The target is the high-potential iron-sulfur protein from Pseudomonadota.

Target sequence: MNNINRRNFFKISAGAVIGMTVGGVSLRAFAAEPVKLDDPLAAAMKYTHKSEKADQKCANCNLIQGEDGQEWRPCAIFPGKLVAAEGWCSAWVKKV

Starting antibody Fv, with each chain numbered sequentially: VH: DVQLKQSGPGLVQPSQSLSITCTVSGFSLKKYLIHWVRQSPGKGLEWLGVIFPNGQTLYNAAFISRLTISKDNSKSQVFFKMNSLQANDTGIYYCGRRYYISSLDYWGQGTSVTVSS VL: DIQMTQTTSSLSASLGDRVTISCRASQDIGRFLNWYQQKPDGTVKLLIYYASKLFSGVPSRFSGSGSGTDYSLTISNLEQEDIATYFCQQGSSYPLTFGGGTKLEIK

Modelled complex:
């Protein structure tokens, strides 16, 4: 059992929501930033912005939220953050 | 139908451990996060931790030294264990299923816990 | 940690009334704000998620609004079954945190 994430409660960055300037208007409704790869929860979940799995990516994961087709979307794993639709993490599970 | 059913003791002596089992139906623990929340007179509702579909956990820092959450996917059970209970741990303990935007859509019925000597 | 404040701890109203319950966050939570109803028997149900979205099966007399740090839950046409305690909860970051609750009673 990996307990690293129990001790890494993060401040929400005041920085710009970078993915929304590329991904379109619908992402503005989720005033949030992309998850950073060095985020300890992201590291523990082996999150990456570009999946190396043939048919597993955030866009087809059961935990993905927000509007289909957007490049950056909310995910149940990372409250208040956006994941890349082409990304992946070790909690990936096929969408029902 | 989605259901979370809790079991576990109501009366616990100081310094002893609390164990609660949350048995789920109508969905798979392989696809959903389960959170634990308690309600106490002194602190109201407090988030205690979460277990992810892949079995990893995240705990509230205040409870990290004495709380363990685990599960058995094949039995549809999530296990909550907290050590070294004291009087201020008295309250109602809930398991809840994660829904959209960090909400909890279905909650267990609650387990009332009284810590007394 | 993000602190959630419900300044009104209890509220009395009459059947048919419109009531508004306020919730304030210690920082901008980006509309990641959820509302729950806790019945006297301890049963908890999700009412509203993402500030204003009505959860399935919840009567339309419930509505939510707000952005930034200030949020509210409105119950129109109050019914006897609405006797409960109402909690807000932020979902912007871990640890997830709750308001202190507003107990609603019908007089």
């Amino acid at each position: 059992m990996n307990n690293i994430n129990r001790r890494n409660f993060f401040k929400i960055s005041a920085g710009a929501v970078i993915g929304m300037t590329v991904g379109g208007v619908s992402l503005r409704a989720f005033a949030a930033e992309p998850v950073k790869l060095d985020d300890p929860l992201a590291a523990a979940m082996k999150y990456t912005h570009k999946s190396e799995k043939a048919d597993q990516k955030c866009a087809n994961c059961n935990l993905i939220q927000g509007e289909d087709g957007q490049e950056w979307r909310p995910c149940a794993i990372f409250p208040g953050k956006l994941v890349a639709a082409e990304g992946w993490c070790s909690a990936w599970v096929k969408k029902v | 139908d989605v259901q979370l059913k809790q079991s576990g003791p109501g009366l616990v002596q100081p310094s002893q451990s609390l164990s609660i089992t949350c048995t789920v139906s109508g969905f798979s623990l392989k696809k959903y996060l389960i959170h634990w929340v308690r309600q106490s007179p002194g602190k109201g509702l407090e988030w205690l931790g979460v277990i992810f579909p892949n079995g990893q956990t995240l705990y509230n820092a205040a409870f990290i030294s004495r709380l363990t959450i685990s599960k058995d996917n094949s039995k549809s059970q999530v296990f909550f264990k907290m050590n070294s209970l004291q009087a201020n741990d008295t309250g109602i303990y809930y398991c809840g299923r994660r829904y959209y935007i960090s909400s909890l859509d279905y909650w267990g019925q609650g387990t009332s816990v009284t810590v007394s000597s | 940690d993000i602190q959630m404040t419900q300044t009104t701890s209890s509220l009395s109203a009459s059947l048919g009334d419109r009531v508004t319950i306020s919730c304030r966050a210690s920082q901008d939570i980006g509309r990641f704000l959820n509302w729950y109803q806790q019945k006297p028997d301890g049963t908890v149900k999700l009412l509203i998620y993402y500030a204003s979205k009505l959860f399935s099966g919840v009567p339309s007399r419930f509505s939510g609004s707000g952005s930034g740090t200030d949020y509210s839950l409105t119950i129109s046409n109050l019914e006897q079954e609405d006797i409960a305690t109402y909690f807000c909860q932020q979902g912007s970051s871990y640890p997830l945190t709750f308001g202190g609750g507003t107990k609603l009673e019908i007089k």

All structures and outcomes here come from computed models and their interface scores, not from measured binding.

## Heavy Ser102

Changing heavy serine 102 to proline, in CDR-H3, greatly reduces predicted binding relative to the starting design, our initial reference. Proline packs against target Pro79, which serine only grazed, but the pose shifts and heavy Ile101 loses target Phe30. The ring probably constrains the loop unfavorably.

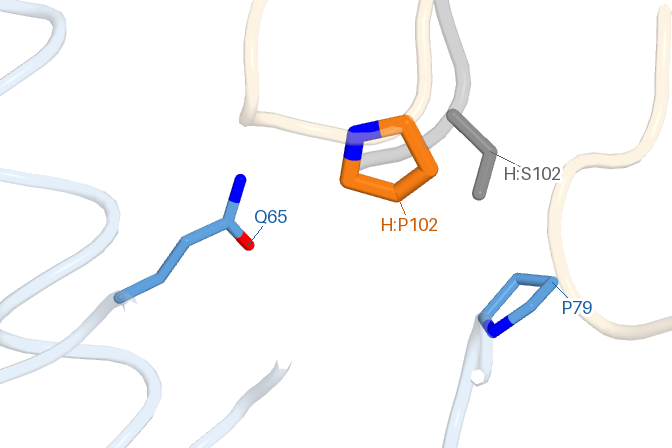
Heavy serine 102 (gray) to proline (orange), with target Gln65 and Pro79 (blue) and the old binder overlaid on the new pose. Dashes in these pictures mark polar contacts in a single prediction; only those that persist from model to model count as bonds in the text.

## Light Phe32

The mutant with light phenylalanine 32 to tyrosine, in CDR-L1, is inferior by the score. Phenylalanine lies against target Phe30, Ala32 and Gly80; tyrosine keeps only Gly80, and in the shifted pose heavy Ile101 also leaves Phe30. This nonpolar patch may accommodate a hydroxyl poorly.

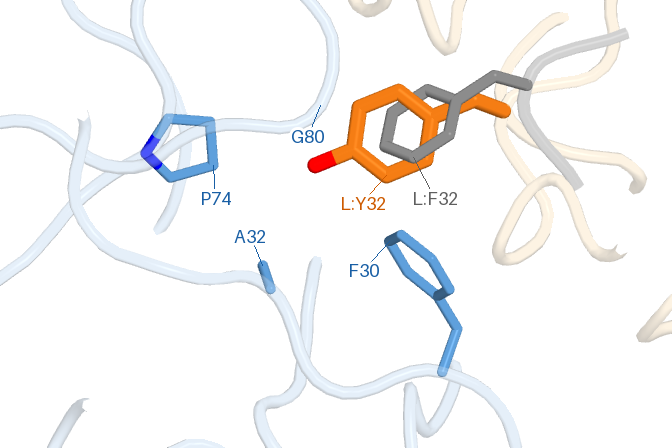
Light phenylalanine 32 to tyrosine, with target Phe30, Ala32, Pro74 and Gly80.

## Heavy Tyr32

With heavy tyrosine 32 to proline, in CDR-H1, predicted binding is sharply reduced. Tyrosine only brushes target Asn62, and proline makes no stable contact. The pose moves and neighboring heavy Lys31 loses its backbone hydrogen bond to Asn62, suggesting that proline distorts the loop.

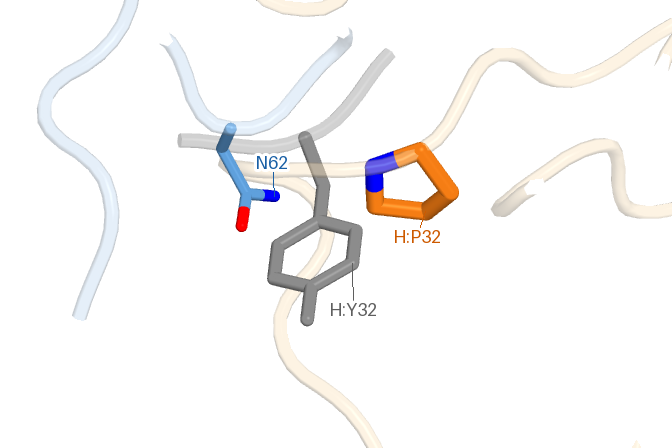
Heavy tyrosine 32 to proline, with target Asn62.

## Heavy Lys31

Heavy lysine 31 to aspartate, also in CDR-H1, leaves predicted binding essentially unchanged. Aspartate gives up the backbone hydrogen bond to target Asn62 and the packing on Val93 and Val96, merely skimming them. Heavy Ile101 meanwhile gains target Pro74, which may compensate. The reference keeps lysine.

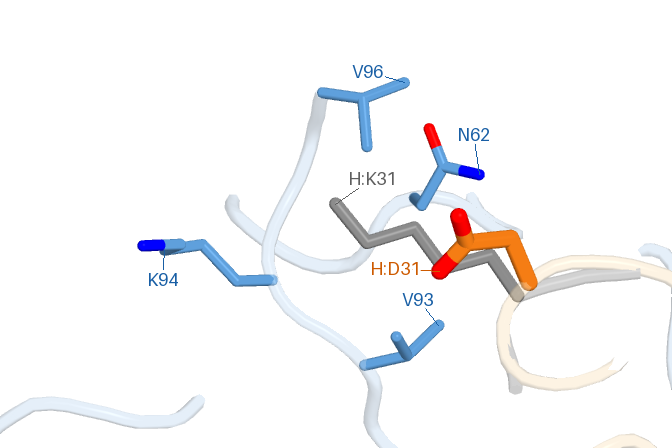
Heavy lysine 31 to aspartate, with target Asn62, Val93, Lys94 and Val96.

## Light Tyr50

Light tyrosine 50 to phenylalanine, in CDR-L2, scores level with the reference and is not retained. Either ring packs on target Phe30, so the hydroxyl appears dispensable. Heavy Ile101 trades target Phe30 for Pro74 at no evident net cost.

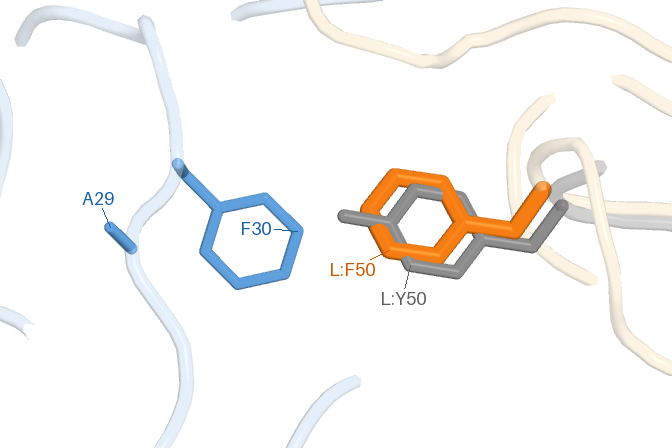
Light tyrosine 50 to phenylalanine, with target Ala29 and Phe30.

## Heavy Phe52

Changing heavy phenylalanine 52 to aspartate, in CDR-H2, reduces predicted binding. The ring covers target Leu41, Met45 and Ile77, a hydrophobic cluster that a short carboxylate hardly reaches and is chemically ill suited to. In the new pose, heavy Pro53 packs on target Val93 and heavy Asn54 hydrogen-bonds to the backbones of target Ser90 and Trp92, apparently without making up the loss.

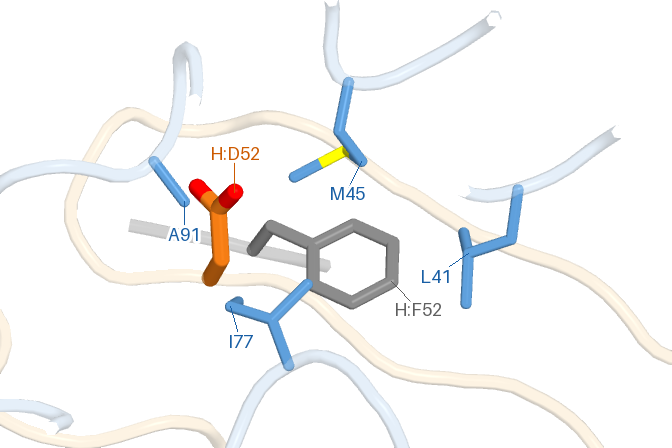
Heavy phenylalanine 52 to aspartate, with target Leu41, Met45, Ile77 and Ala91.

## Light Ser92

Light serine 92 to tyrosine, in CDR-L3, makes no appreciable difference to the score. The main-chain hydrogen bond to target Gly80 gives way to glancing contact with Pro79 and Gly80, and as the pose shifts, heavy Ile101 loses its backbone bond to target Gln65. The contacts do not explain why this is tolerated. Serine stays.

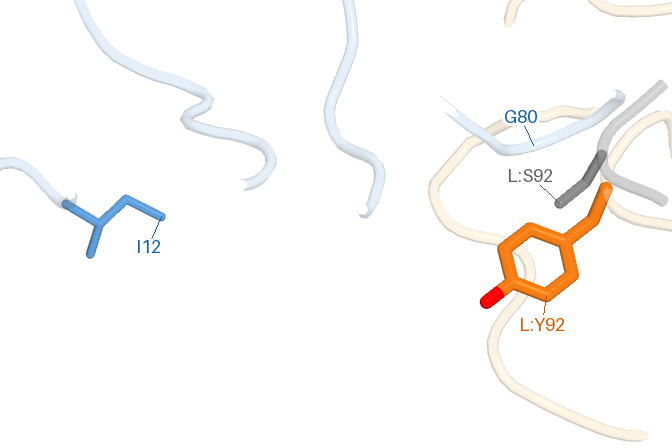
Light serine 92 to tyrosine, with target Ile12 and Gly80.

## Heavy Leu33

The heavy leucine 33 to lysine mutant, in CDR-H1, is far inferior by the score. Leucine rests on target Leu63 and Ala76, whereas the mutant cannot be placed reliably enough to read its contacts. Burying a charge against those nonpolar residues is a plausible cause.

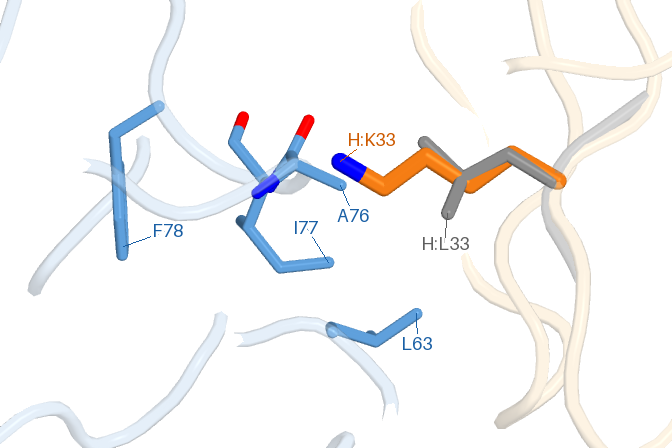
Heavy leucine 33 to lysine, overlaid on the earlier design's pose, with target Leu63, Ala76, Ile77 and Phe78.

## Heavy Leu58

With heavy leucine 58 to valine, in CDR-H2, predicted binding is improved, and this mutant becomes the reference. Leucine grazes target Arg6; after a shift in pose, valine grazes Leu41 instead. Such marginal contacts explain little, though the smaller side chain may let the antibody settle more favorably.

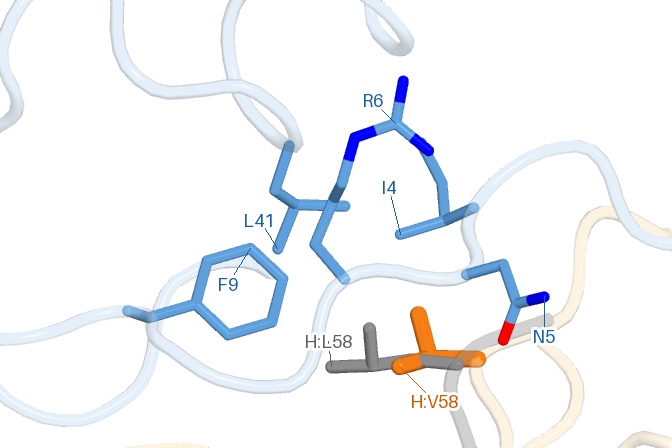
Heavy leucine 58 to valine, with target Ile4, Asn5, Arg6, Phe9 and Leu41.

## Light Ser92 revisited

On the Val58 reference, light serine 92 to asparagine is inferior by the score. Serine now only skims target Pro79 and Gly80, while asparagine restores the main-chain hydrogen bond to Gly80 in an altered pose. That bond evidently does not guarantee a gain, and the contacts leave the decline unexplained.

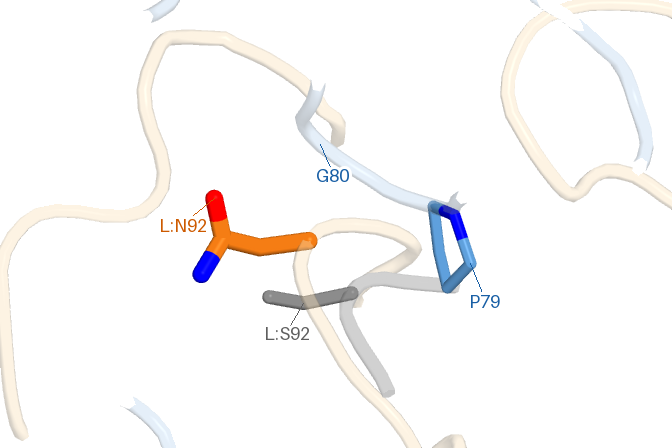
Light serine 92 to asparagine, with target Pro79 and Gly80.

## Light Pro95

Predicted binding is greatly reduced by light proline 95 to leucine, in CDR-L3. Neither residue holds a contact with the target, yet the pose moves. Proline here commonly sets the shape of this loop, so the effect is probably indirect.

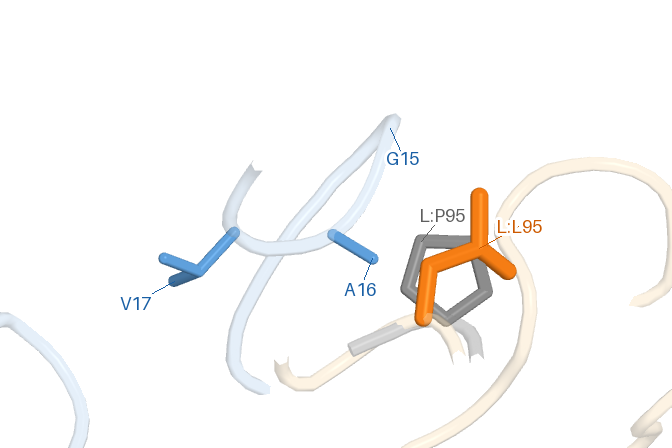
Light proline 95 to leucine, with target Gly15, Ala16 and Val17 and the old binder overlaid on the new pose.

## Heavy Lys31 revisited

Heavy lysine 31 to tyrosine leaves predicted binding about where it was, so lysine remains. Tyrosine preserves the backbone bond to target Asn62 and the packing on Val93 and Val96. It loses the packing on Asn62 and lies against target Lys94 rather than hydrogen-bonding to its backbone. The pose shifts, taking heavy Ile101 and light Tyr50 off target Phe30. Together with the aspartate mutant, this suggests a permissive position.

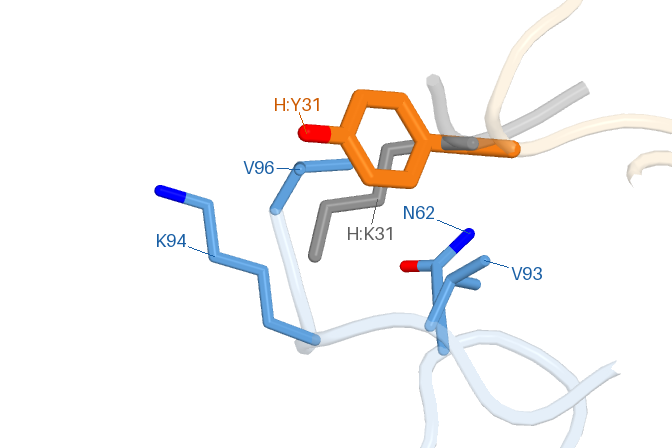
Heavy lysine 31 to tyrosine, with target Asn62, Val93, Lys94 and Val96.

## Heavy Ile101

Heavy isoleucine 101 to leucine, in CDR-H3, is superior by the score and joins Val58 in the reference. Both isomers pack on target Phe30 and Pro74 and make a backbone hydrogen bond to Gln65. The contacts therefore do not account for the gain; moving the branch farther from the backbone may simply fit better.

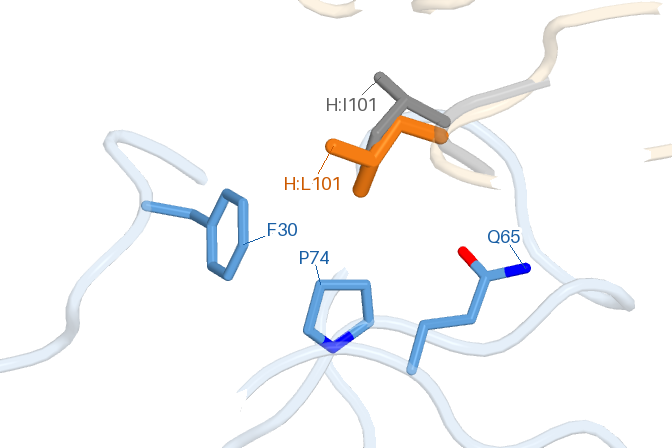
Heavy isoleucine 101 to leucine, with target Phe30, Gln65 and Pro74.

## Light Ser92 with heavy Leu101

Against this reference, light serine 92 to phenylalanine leaves predicted binding effectively unchanged and is set aside. Serine's faint contact with target Pro79 and Gly80 becomes a main-chain hydrogen bond to Gly80. Across the three substitutions here, that bond does not track the outcome.

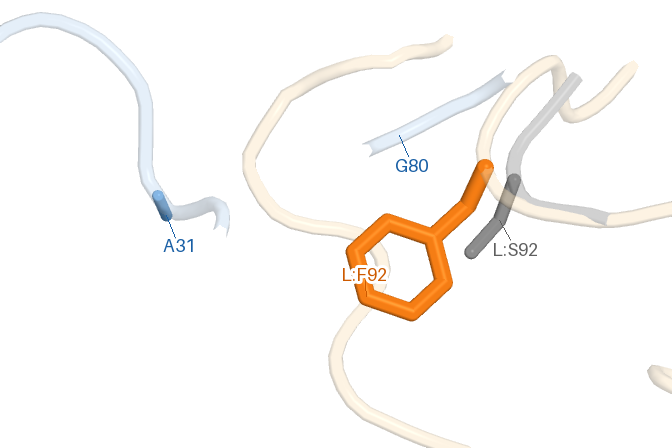
Light serine 92 to phenylalanine, with target Ala31 and Gly80.

## Heavy Arg98

Changing heavy arginine 98 to aspartate, in CDR-H3, improves predicted binding and is carried forward. Arginine packs on target Ala76 and hydrogen-bonds to its backbone, whereas aspartate just brushes Ala76 and Gln65. Heavy Tyr99 also loses its backbone bond to target Gln65, but light Phe32 regains target Phe30. Removing a bulky cation may help the surrounding loops seat, although the contacts alone do not establish this.

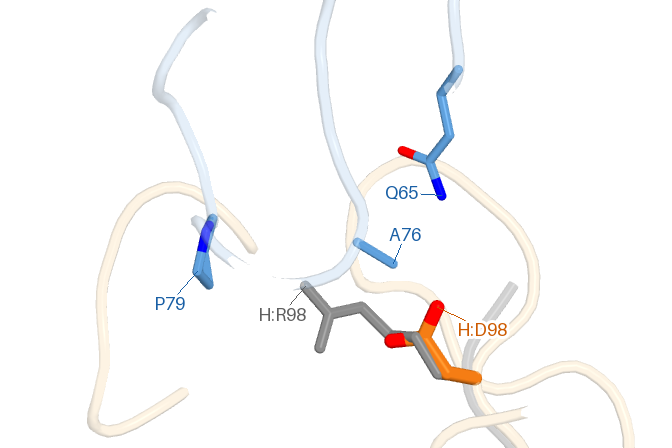
Heavy arginine 98 to aspartate, with target Gln65, Ala76 and Pro79.

## What the target favors

The best design combines heavy Val58, Asp98 and Leu101. It is far superior to the start by the score, and its interface is predicted with confidence.

Final sequence: VH: DVQLKQSGPGLVQPSQSLSITCTVSGFSLKKYLIHWVRQSPGKGLEWLGVIFPNGQTVYNAAFISRLTISKDNSKSQVFFKMNSLQANDTGIYYCGRDYYLSSLDYWGQGTSVTVSS VL: DIQMTQTTSSLSASLGDRVTISCRASQDIGRFLNWYQQKPDGTVKLLIYYASKLFSGVPSRFSGSGSGTDYSLTISNLEQEDIATYFCQQGSSYPLTFGGGTKLEIK

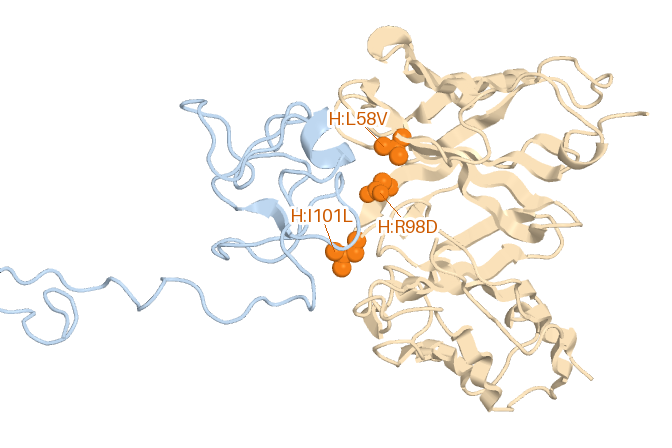
The final complex, with the target pale blue, the binder pale orange and the changed side chains as orange spheres.

The predictions favor nonpolar side chains on three target patches: heavy Phe52 on Leu41, Met45 and Ile77; heavy Leu33 on Leu63 and Ala76; and light Phe32 with heavy Leu101 around Phe30. Light position 50 also meets Phe30 and accepts either tyrosine or phenylalanine. Hydrogen bonds surround this packing, from heavy Asn54 and Gln56 to target Ser90, heavy Tyr100 to target Gly66, heavy Leu101 to target Gln65, and light Gly91 to target Gly80, though none is tested in isolation.

The models also prefer valine to leucine at heavy 58 and aspartate to arginine at heavy 98, despite sparse contacts, while heavy 31 tolerates varied chemistry. They disfavor lysine at heavy 33, aspartate at heavy 52, tyrosine at light 32 and asparagine at light 92. Introducing proline at heavy 32 or 102, or replacing light Pro95 with leucine, carries a large predicted penalty, probably because these residues shape the loops that present the contacts.